Reading an interface one substitution at a time: a nanobody against a VRR-NUC domain protein

The target is a VRR-NUC domain-containing protein from the Terrabacteria group, and the sequence shown may be one domain of it. The binder is a nanobody, a single antibody domain that reaches its target mainly through three loops, CDR1, CDR2 and CDR3. Residues are numbered straight along each chain as shown, not by an antibody scheme.

Target sequence: MREKTIEQKLVQAVKAKSGIAPKFVSPGFSGVPDRLILLPDGKCGFVEVKVPGGKPRPLQESRIRLLRRLGFLVFVLDDEIQIPHILSEIGGDSGGV

Starting design: QVQLQESGGGLVQAGGSLRLSCAKSGRTSSRNDMGWFRQAPGKEREFVAAISSAGRSTNYADSVKGRFTILRDKGMNTAYLQMNSLEPEDTAVYYCAAIYIFTSKGVEVDFWGQGTQVTVSS

Predicted structure:
């Protein structure tokens, strides 16, 4: 229940920044992060949502490390206070020049 | 794997300043948050500072807020720790870290540097 509340706050915050946060589902590639965050100007990142203090499962860890090695931003979100920081990292000032 | 190489440690008088550097080497461009930890003799390794992969978010231990600044160059390969107003209790081995996750329960590290000694004399 609490994980769903944090996830819904993430989606709401993304919408407030004119973005979308579709569920990221890949039946043939399990363990991927829960949400793909898409912000204006082609900014994107992946978010794995957990209950407070929760950690990714081993397969999810493997996916997180892989996506990072490919150069993508990937976050683990377990506290709503992180949401503004995550969105700033994805889209706030990364494309400033 | 990613290798982290610290530099900039040394001996400094209380009230002085040092800047530590941590360079990533190896073939990967993995996008990790970067951080600094320290370990004084007989104590547990403790968190000092962290900076997000794009450099937009920072976190500091309370004991260093206002005195230390973590920075990251835009090339994404080097993190810095500017240490001002150094005190003898800042004496420790300082370790660079590539952070795996930062949760409400703490920080987990993917890769550690070998450490660099900082000694602050009174």
């Amino acid at each position: 229940m609490r994980e769903k509340t944090i996830e819904q706050k993430l989606v709401q915050a993304v919408k407030a920044k004119s973005g979308i946060a579709p569920k990221f589902v890949s039946p043939g590639f399990s363990g991927v992060p829960d949400r793909l965050i898409l912000l204006p100007d082609g900014k994107c990142g992946f978010v794995e949502v957990k209950v407070p203090g929760g950690k990714p499962r081993p397969l999810q860890e493997s996916r997180i490390r892989l996506l990072r090695r490919l150069g993508f931003l990937v976050f683990v979100l377990d506290d709503e206070i992180q949401i503004p920081h995550i969105l700033s990292e994805i889209g706030g000032d990364s494309g400033g020049v | 794997q990613v290798q982290l190489q610290e530099s900039g440690g040394g001996l400094v008088q209380a009230g002085g300043s040092l800047r530590l550097s941590c360079a990533k080497s190896g073939r990967t461009s993995s996008r990790n948050d970067m951080g600094w930890f320290r370990q004084a003799p007989g104590k547990e390794r403790e968190f000092v500072a962290a900076i997000s992969s794009a450099g937009r978010s920072t976190n500091y231990a309370d004991s260093v807020k206002g005195r230390f600044t973590i920075l990251r160059d835009k090339g994404m390969n080097t993190a810095y720790l500017q240490m001002n107003s150094l005190e003898p209790e800042d004496t420790a081995v300082y370790y660079c870290a590539a952070i795996y996750i930062f949760t409400s329960k703490g920080v987990e590290v993917d890769f550690w540097g070998q450490g660099t000694q900082v000694t602050v004399s009174s």

In the model of the starting design, CDR1 lies along the end of a target helix and the loop after it. There the binder's R31 pairs backbone to backbone with the target's R68 and rests against G71 and L73, while S30 touches R69. CDR2 gathers around one target residue, E89, which receives hydrogen bonds from S52, S53 and the backbone of A54. CDR3 covers the most ground. Its Y100 lies against E61 and R65 on the helix, I101 meets V76, S104 bonds with G53 and D78, E108 forms a salt bridge with K55, and D110 forms one with R65.

Every structure and every binding outcome here is computed; however plausible, none has been measured. Each trial changes the template, meaning the best design so far, and a substitution is kept only if the result is predicted to bind better.

Q: Trial 1. Is Y100->Q an upgrade over the template for binding?
A: No, it's a large predicted downgrade, and the template stays. In the template, the CDR3 residue Y100 lays its ring against the target's E61 and R65, and its backbone hydrogen-bonds to R68. With Q100, the model no longer places the residue reliably. A likely reason is that glutamine, polar and without a ring, gives up the broad nonpolar surface that tyrosine offers the helix.

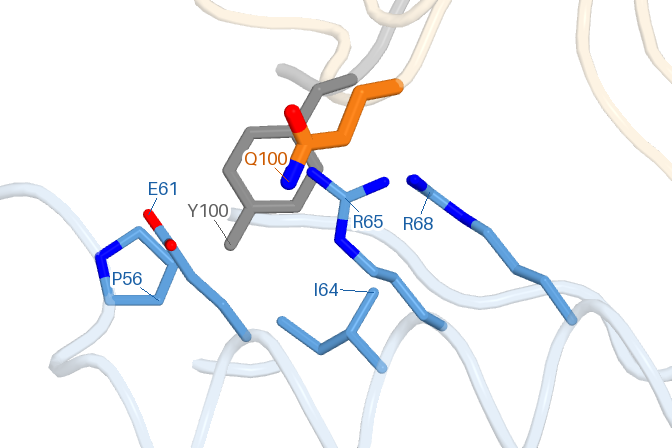
Y100->Q in close-up, with the old side chain in gray, the new one in orange and the target's P56, E61, I64, R65 and R68 in blue. Only one of the repeated predictions is pictured each time, with dashes for its possible hydrogen bonds; only those that persist from model to model count as bonds in the text.

Q: Trial 2. Would the S53->H variant bind the target weaker than the template, or stronger?
A: Probably neither; the two are predicted to be roughly equal, so the template stays. S53, in CDR2, bonds to the target's E89 through both its backbone and its side chain. H53 keeps only the backbone bond, and S30 in CDR1 loses its contact with R69. The backbone bond may be the part that matters more here, since losing the side-chain bond costs little.

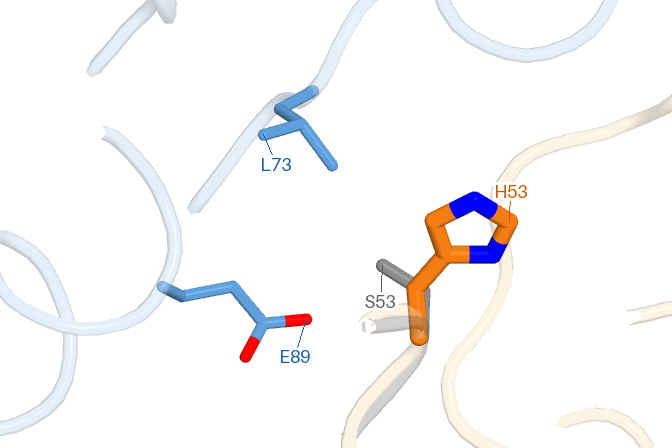
S53->H in close-up, with the target's L73 and E89.

Q: Trial 3. Is binding lost with R56->Y + Y100->E?
A: Yes, binding is predicted to decline sharply, and the template stays. R56, in CDR2, only grazes the target's S88, E89 and G92, whereas Y100 is a main contact on the helix. Neither new residue is placed with confidence. E100 would bring a negative charge close to the target's E61 and remove the tyrosine ring, which probably hurts, but the trial cannot divide the blame between the two substitutions.

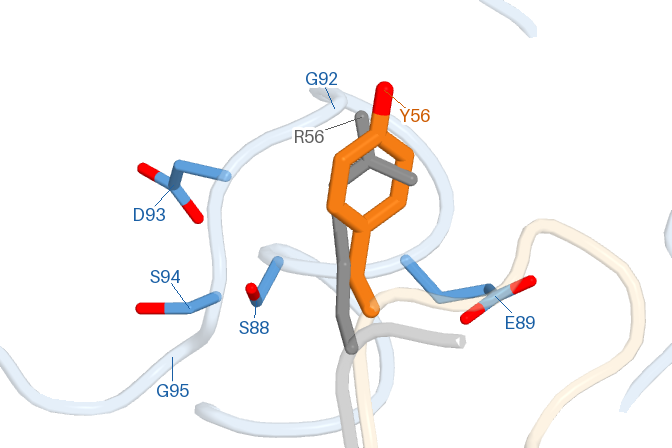
R56->Y in close-up, with the target's S88, E89, G92, D93, S94 and G95.

Q: Trial 4. With S52->E in place, would the binder hold onto the target more firmly?
A: No, less firmly, by prediction, and the template stays. S52, in CDR2, is a small residue that hydrogen-bonds to the target's E89. The model finds no dependable position for E52. The likely problem is charge: a glutamate here faces another glutamate, so a favorable bond gives way to repulsion.

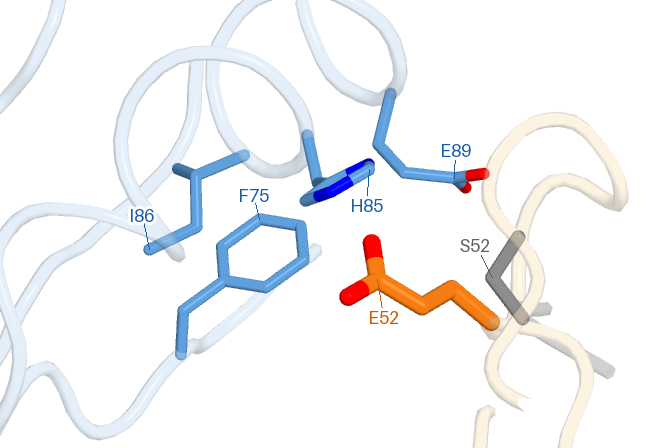
S52->E in close-up, with the target's F75, H85, I86 and E89.

Q: Trial 5. Does R56->H impair binding of this binder to the target?
A: No; binding is predicted to be left about intact, and the template stays. R56 makes only light contact with S88, E89 and G92. H56 settles more closely against E89 and G92, yet this brings no predicted gain. The closer contact is apparently worth little, or is offset by something the contacts don't show.

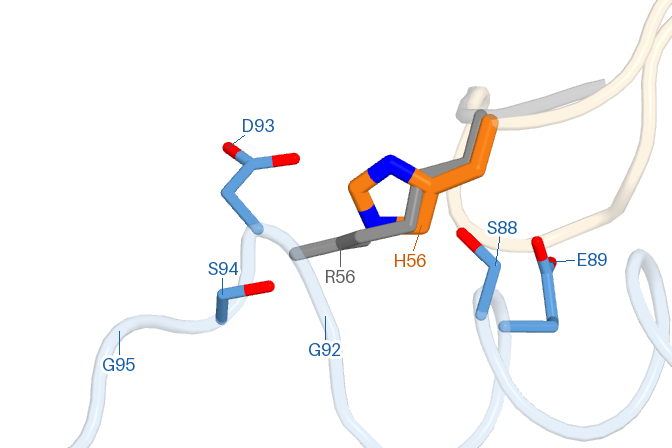
R56->H in close-up, with the target's S88, E89, G92, D93, S94 and G95.

Q: Trial 6. Claim: the R56->N + K105->M + E108->W variant is a better binder than the template. Agree or disagree?
A: Disagree; it is predicted to bind far worse, and the template stays. In CDR3, K105 rests on the target's G53, and E108 forms a salt bridge with K55. None of the three new residues is placed reliably. Tryptophan carries no charge to pair with K55, so losing that salt bridge may contribute, but with three substitutions made together no single one can be held responsible.

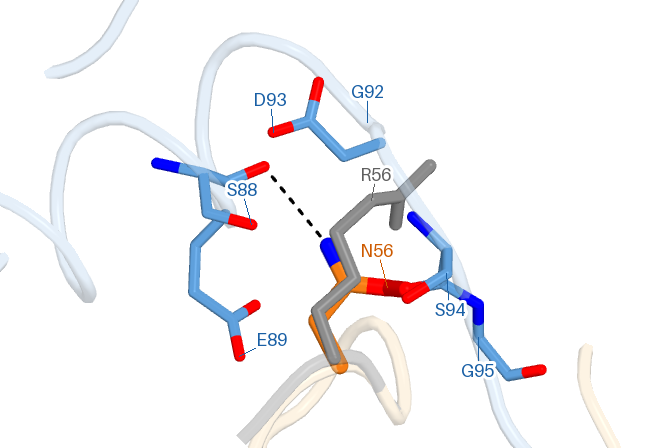
R56->N in close-up, with the target's S88, E89, G92, D93, S94 and G95.

Q: Trial 7. Is S29->E an upgrade over the template for binding?
A: No, it's a sideways move by prediction, and the template stays. S29, in CDR1, sits at the edge of the interface, just within reach of the target's R68 and R69. E29 stays equally marginal, adding only a light touch on G71. Glutamate's charge is opposite to that of the two arginines, but the model shows no salt bridge, which fits the lack of gain.

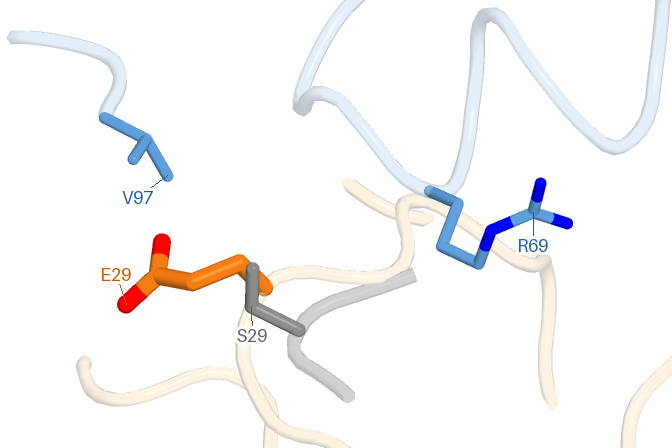
S29->E in close-up, with the target's R69 and V97.

Q: Trial 8. Would the S30->T + Y100->W variant bind the target weaker than the template, or stronger?
A: Probably neither; roughly equal, the prediction says, so the template stays. W100 keeps Y100's contacts with E61 and R65 and its backbone bond to R68, and it also reaches I64. T30 contacts R69 more loosely than S30 did, while R31 gains contact with R68. Tryptophan seems to be accepted because it is again large and aromatic, though the paired change at position 30 could be hiding a small effect.

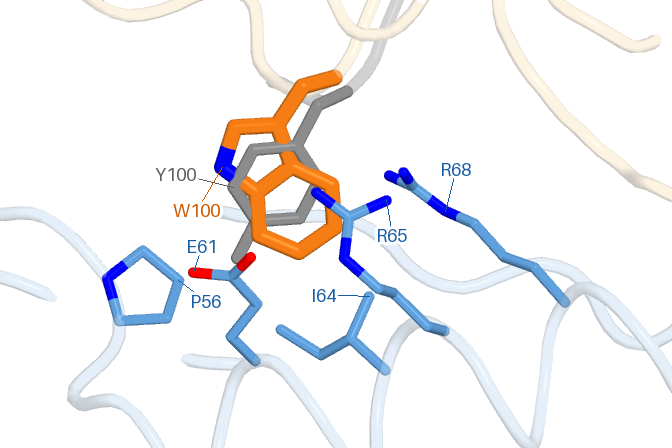
Y100->W in close-up, with the target's P56, E61, I64, R65 and R68.

Q: Trial 9. Is binding lost with S53->A + Y100->L + I101->F?
A: No, it's predicted to be gained, and this variant becomes the new template. A53 keeps the backbone bond to E89 without the side-chain one. L100 preserves the contacts of Y100 with E61, R65 and R68. F101 spreads from V76 alone to K55, P56, E61 and V76, and the backbone of I99 now bonds to R68, while E108 loses some contact with K55. The larger nonpolar surface of F101 is the most visible gain, but the three substitutions were not tested apart.

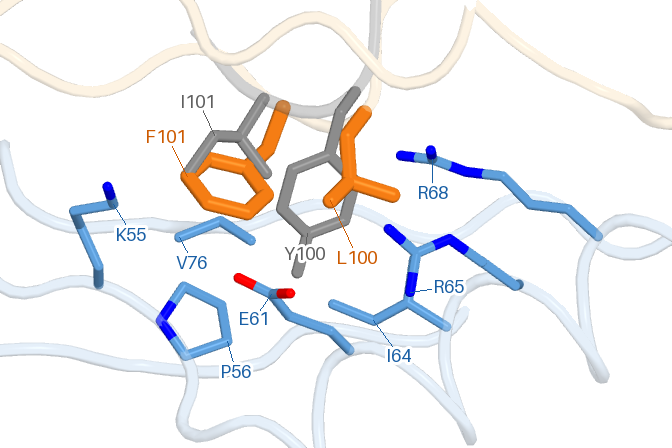
Y100->L and I101->F in close-up, with the target's K55, P56, E61, I64, R65, R68 and V76.

Q: Trial 10. With T28->Y + L100->E + F101->T, would the binder hold onto the target more firmly?
A: No, much less firmly, by prediction, and the template stays. T28, in CDR1, touches R69, while L100 and F101 form the nonpolar center of CDR3. All three replacements lack a reliable position. Swapping leucine and phenylalanine for a charged residue and a small polar one probably strips away that center, though the share of each substitution is unknown.

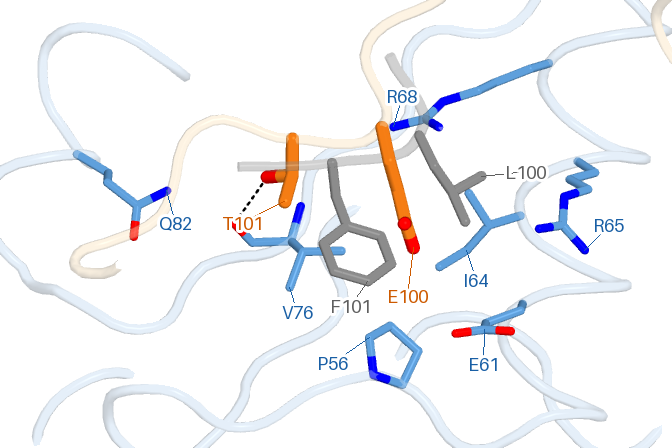
L100->E and F101->T in close-up, with the target's P56, E61, I64, R65, R68, V76 and Q82.

Q: Trial 11. Does S30->W + N32->Y impair binding of this binder to the target?
A: No, it is predicted to improve binding, and the variant becomes the new template. W30 lies against R69 and bonds to its backbone. Y32, where N32 had made only slight contact with R68, now covers R68 and R69 and hydrogen-bonds to R69. Nearby, D33 forms a salt bridge with R68, D110 forms one with R69, and L100 reaches I64. Two bonds are lost, from I99 to R68 and from S104 to G53. Large aromatic side chains plausibly suit the long arginines here, but the pair earns the credit jointly.

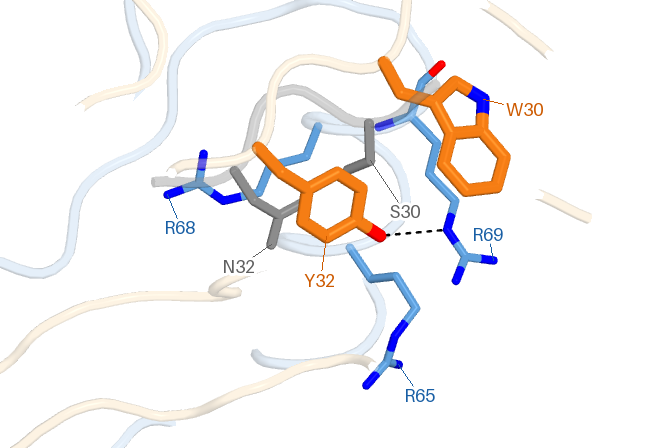
S30->W and N32->Y in close-up, with the target's R65, R68 and R69.

Q: Trial 12. Claim: the A54->R variant is a better binder than the template. Agree or disagree?
A: Disagree; it's predicted to be about equal, and the template stays. A54, in CDR2, touches E89 and bonds to it through its backbone. R54 keeps both, adds contact with L73 and a side-chain bond to the backbone of I90, and R31 gains contact with F72. It also brings its positive charge near the target's K43, and that repulsion may cancel the gains.

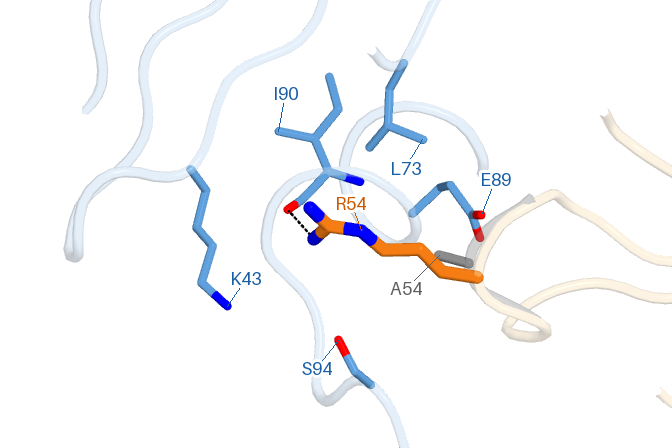
A54->R in close-up, with the target's K43, L73, E89, I90 and S94.

Q: Trial 13. Is W30->S + Y32->L an upgrade over the template for binding?
A: No, it's a large predicted downgrade, and the template stays. S30 and L32 make only faint contact with R68 and R69. The hydrogen bonds of W30 and Y32 disappear, as do a backbone bond from R31 to R68, the salt bridge between D33 and R68, and the contact of L100 with I64. Losing both aromatic rings probably loosens the whole area, and again the two substitutions act together.

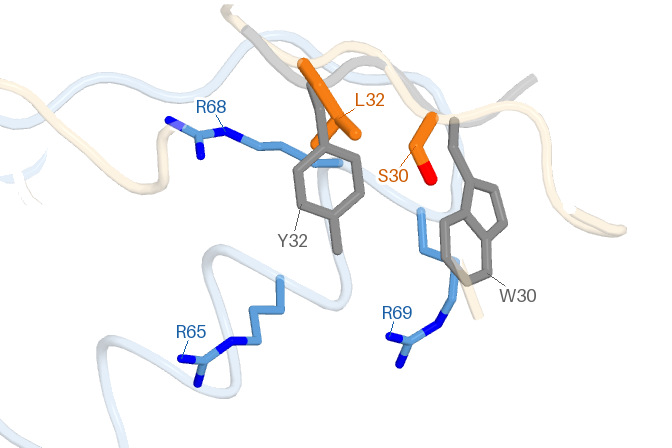
W30->S and Y32->L in close-up, with the target's R65, R68 and R69.

Q: Trial 14. Would the V107->I variant bind the target weaker than the template, or stronger?
A: Probably neither; the prediction is roughly equal, and the template stays. V107 is in CDR3 but has no steady contact with the target, and I107 has none either. The one listed change is elsewhere, where W30 loses its bond to the backbone of R69. Exchanging one nonpolar residue for a slightly larger one away from the target would be expected to matter little.

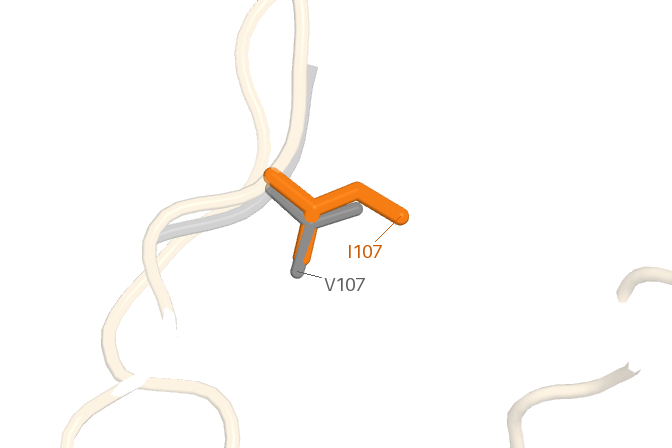
V107->I in close-up, where no target residue is near enough to be drawn.

Q: Trial 15. Is binding lost with I99->F + E108->Q?
A: Yes, binding is predicted to decline sharply, and the template stays. I99 only brushes R68, while E108 holds a salt bridge with K55 despite sitting near the like-charged E61. Neither F99 nor Q108 is placed with confidence. Glutamine is neutral and cannot keep the salt bridge, which may explain part of the loss, but the bulkier F99 could be just as much to blame.

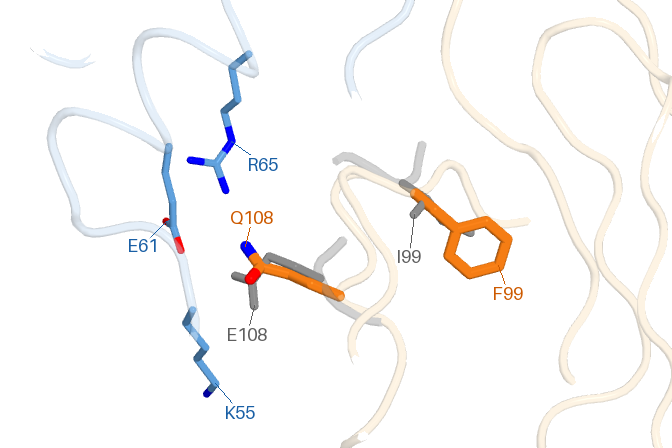
I99->F and E108->Q in close-up, with the target's K55, E61 and R65.

Q: Trial 16. With F102->I in place, would the binder hold onto the target more firmly?
A: Yes, more firmly, by prediction, and the variant becomes the new template. F102, in CDR3, makes only slight contact with the target's V76 and Q82, and I102 does the same. The contacts therefore don't explain the gain.

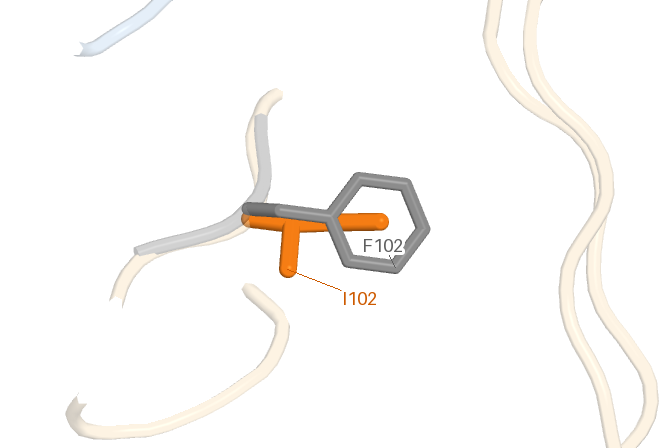
F102->I in close-up, where no target residue is near enough to be drawn.

The overall best is the variant from trial 16, which carries S30->W, N32->Y, S53->A, Y100->L, I101->F and F102->I. It is predicted to bind far better than the starting design, though the model is only moderately confident of its interface.

Final design: QVQLQESGGGLVQAGGSLRLSCAKSGRTSWRYDMGWFRQAPGKEREFVAAISAAGRSTNYADSVKGRFTILRDKGMNTAYLQMNSLEPEDTAVYYCAAILFITSKGVEVDFWGQGTQVTVSS

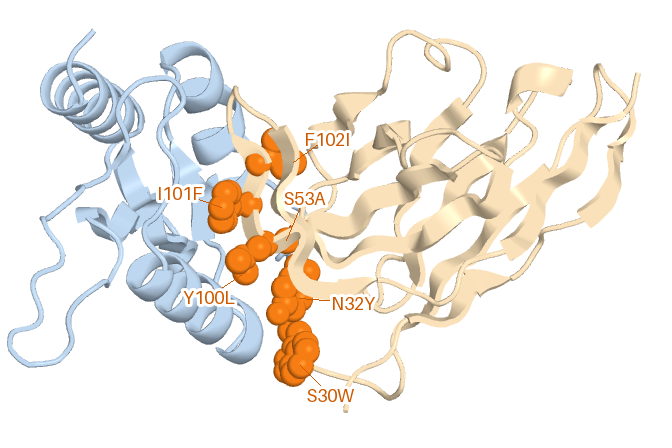
The whole final complex, with the target in pale blue, the binder in pale orange and the side chains that differ from the start as orange spheres.

What does this target want from a binder? The predictions favor three areas of contact. The first is the helix carrying E61, I64, R65, R68 and R69. Position 100 faces it and needs a large, mostly nonpolar side chain: tyrosine, tryptophan and leucine all appear in variants that hold or gain, while glutamine alone fails badly and glutamate appears only in variants that fail. Beside it, phenylalanine at 101 looks favorable, reaching K55, P56 and V76, though it was only tested in company. Around R68 and R69, tryptophan at 30 and tyrosine at 32 are favored as a pair, with the acids D33 and D110 supplying salt bridges to the arginines.

The second area is E89, which CDR2 holds largely through backbone bonds. Position 52 favors a small residue that can hydrogen-bond, and an acid there is best avoided. Position 53 needs no side-chain bond, position 54 tolerates arginine without benefit, and position 56 accepts histidine.

The third is K55, where keeping the acid E108 is the cautious choice: both variants that lost it are predicted to be far worse, but each carried other substitutions too. Finally, isoleucine at 102 is favored for reasons the contacts leave open, a reminder that a contact list doesn't capture everything a prediction responds to.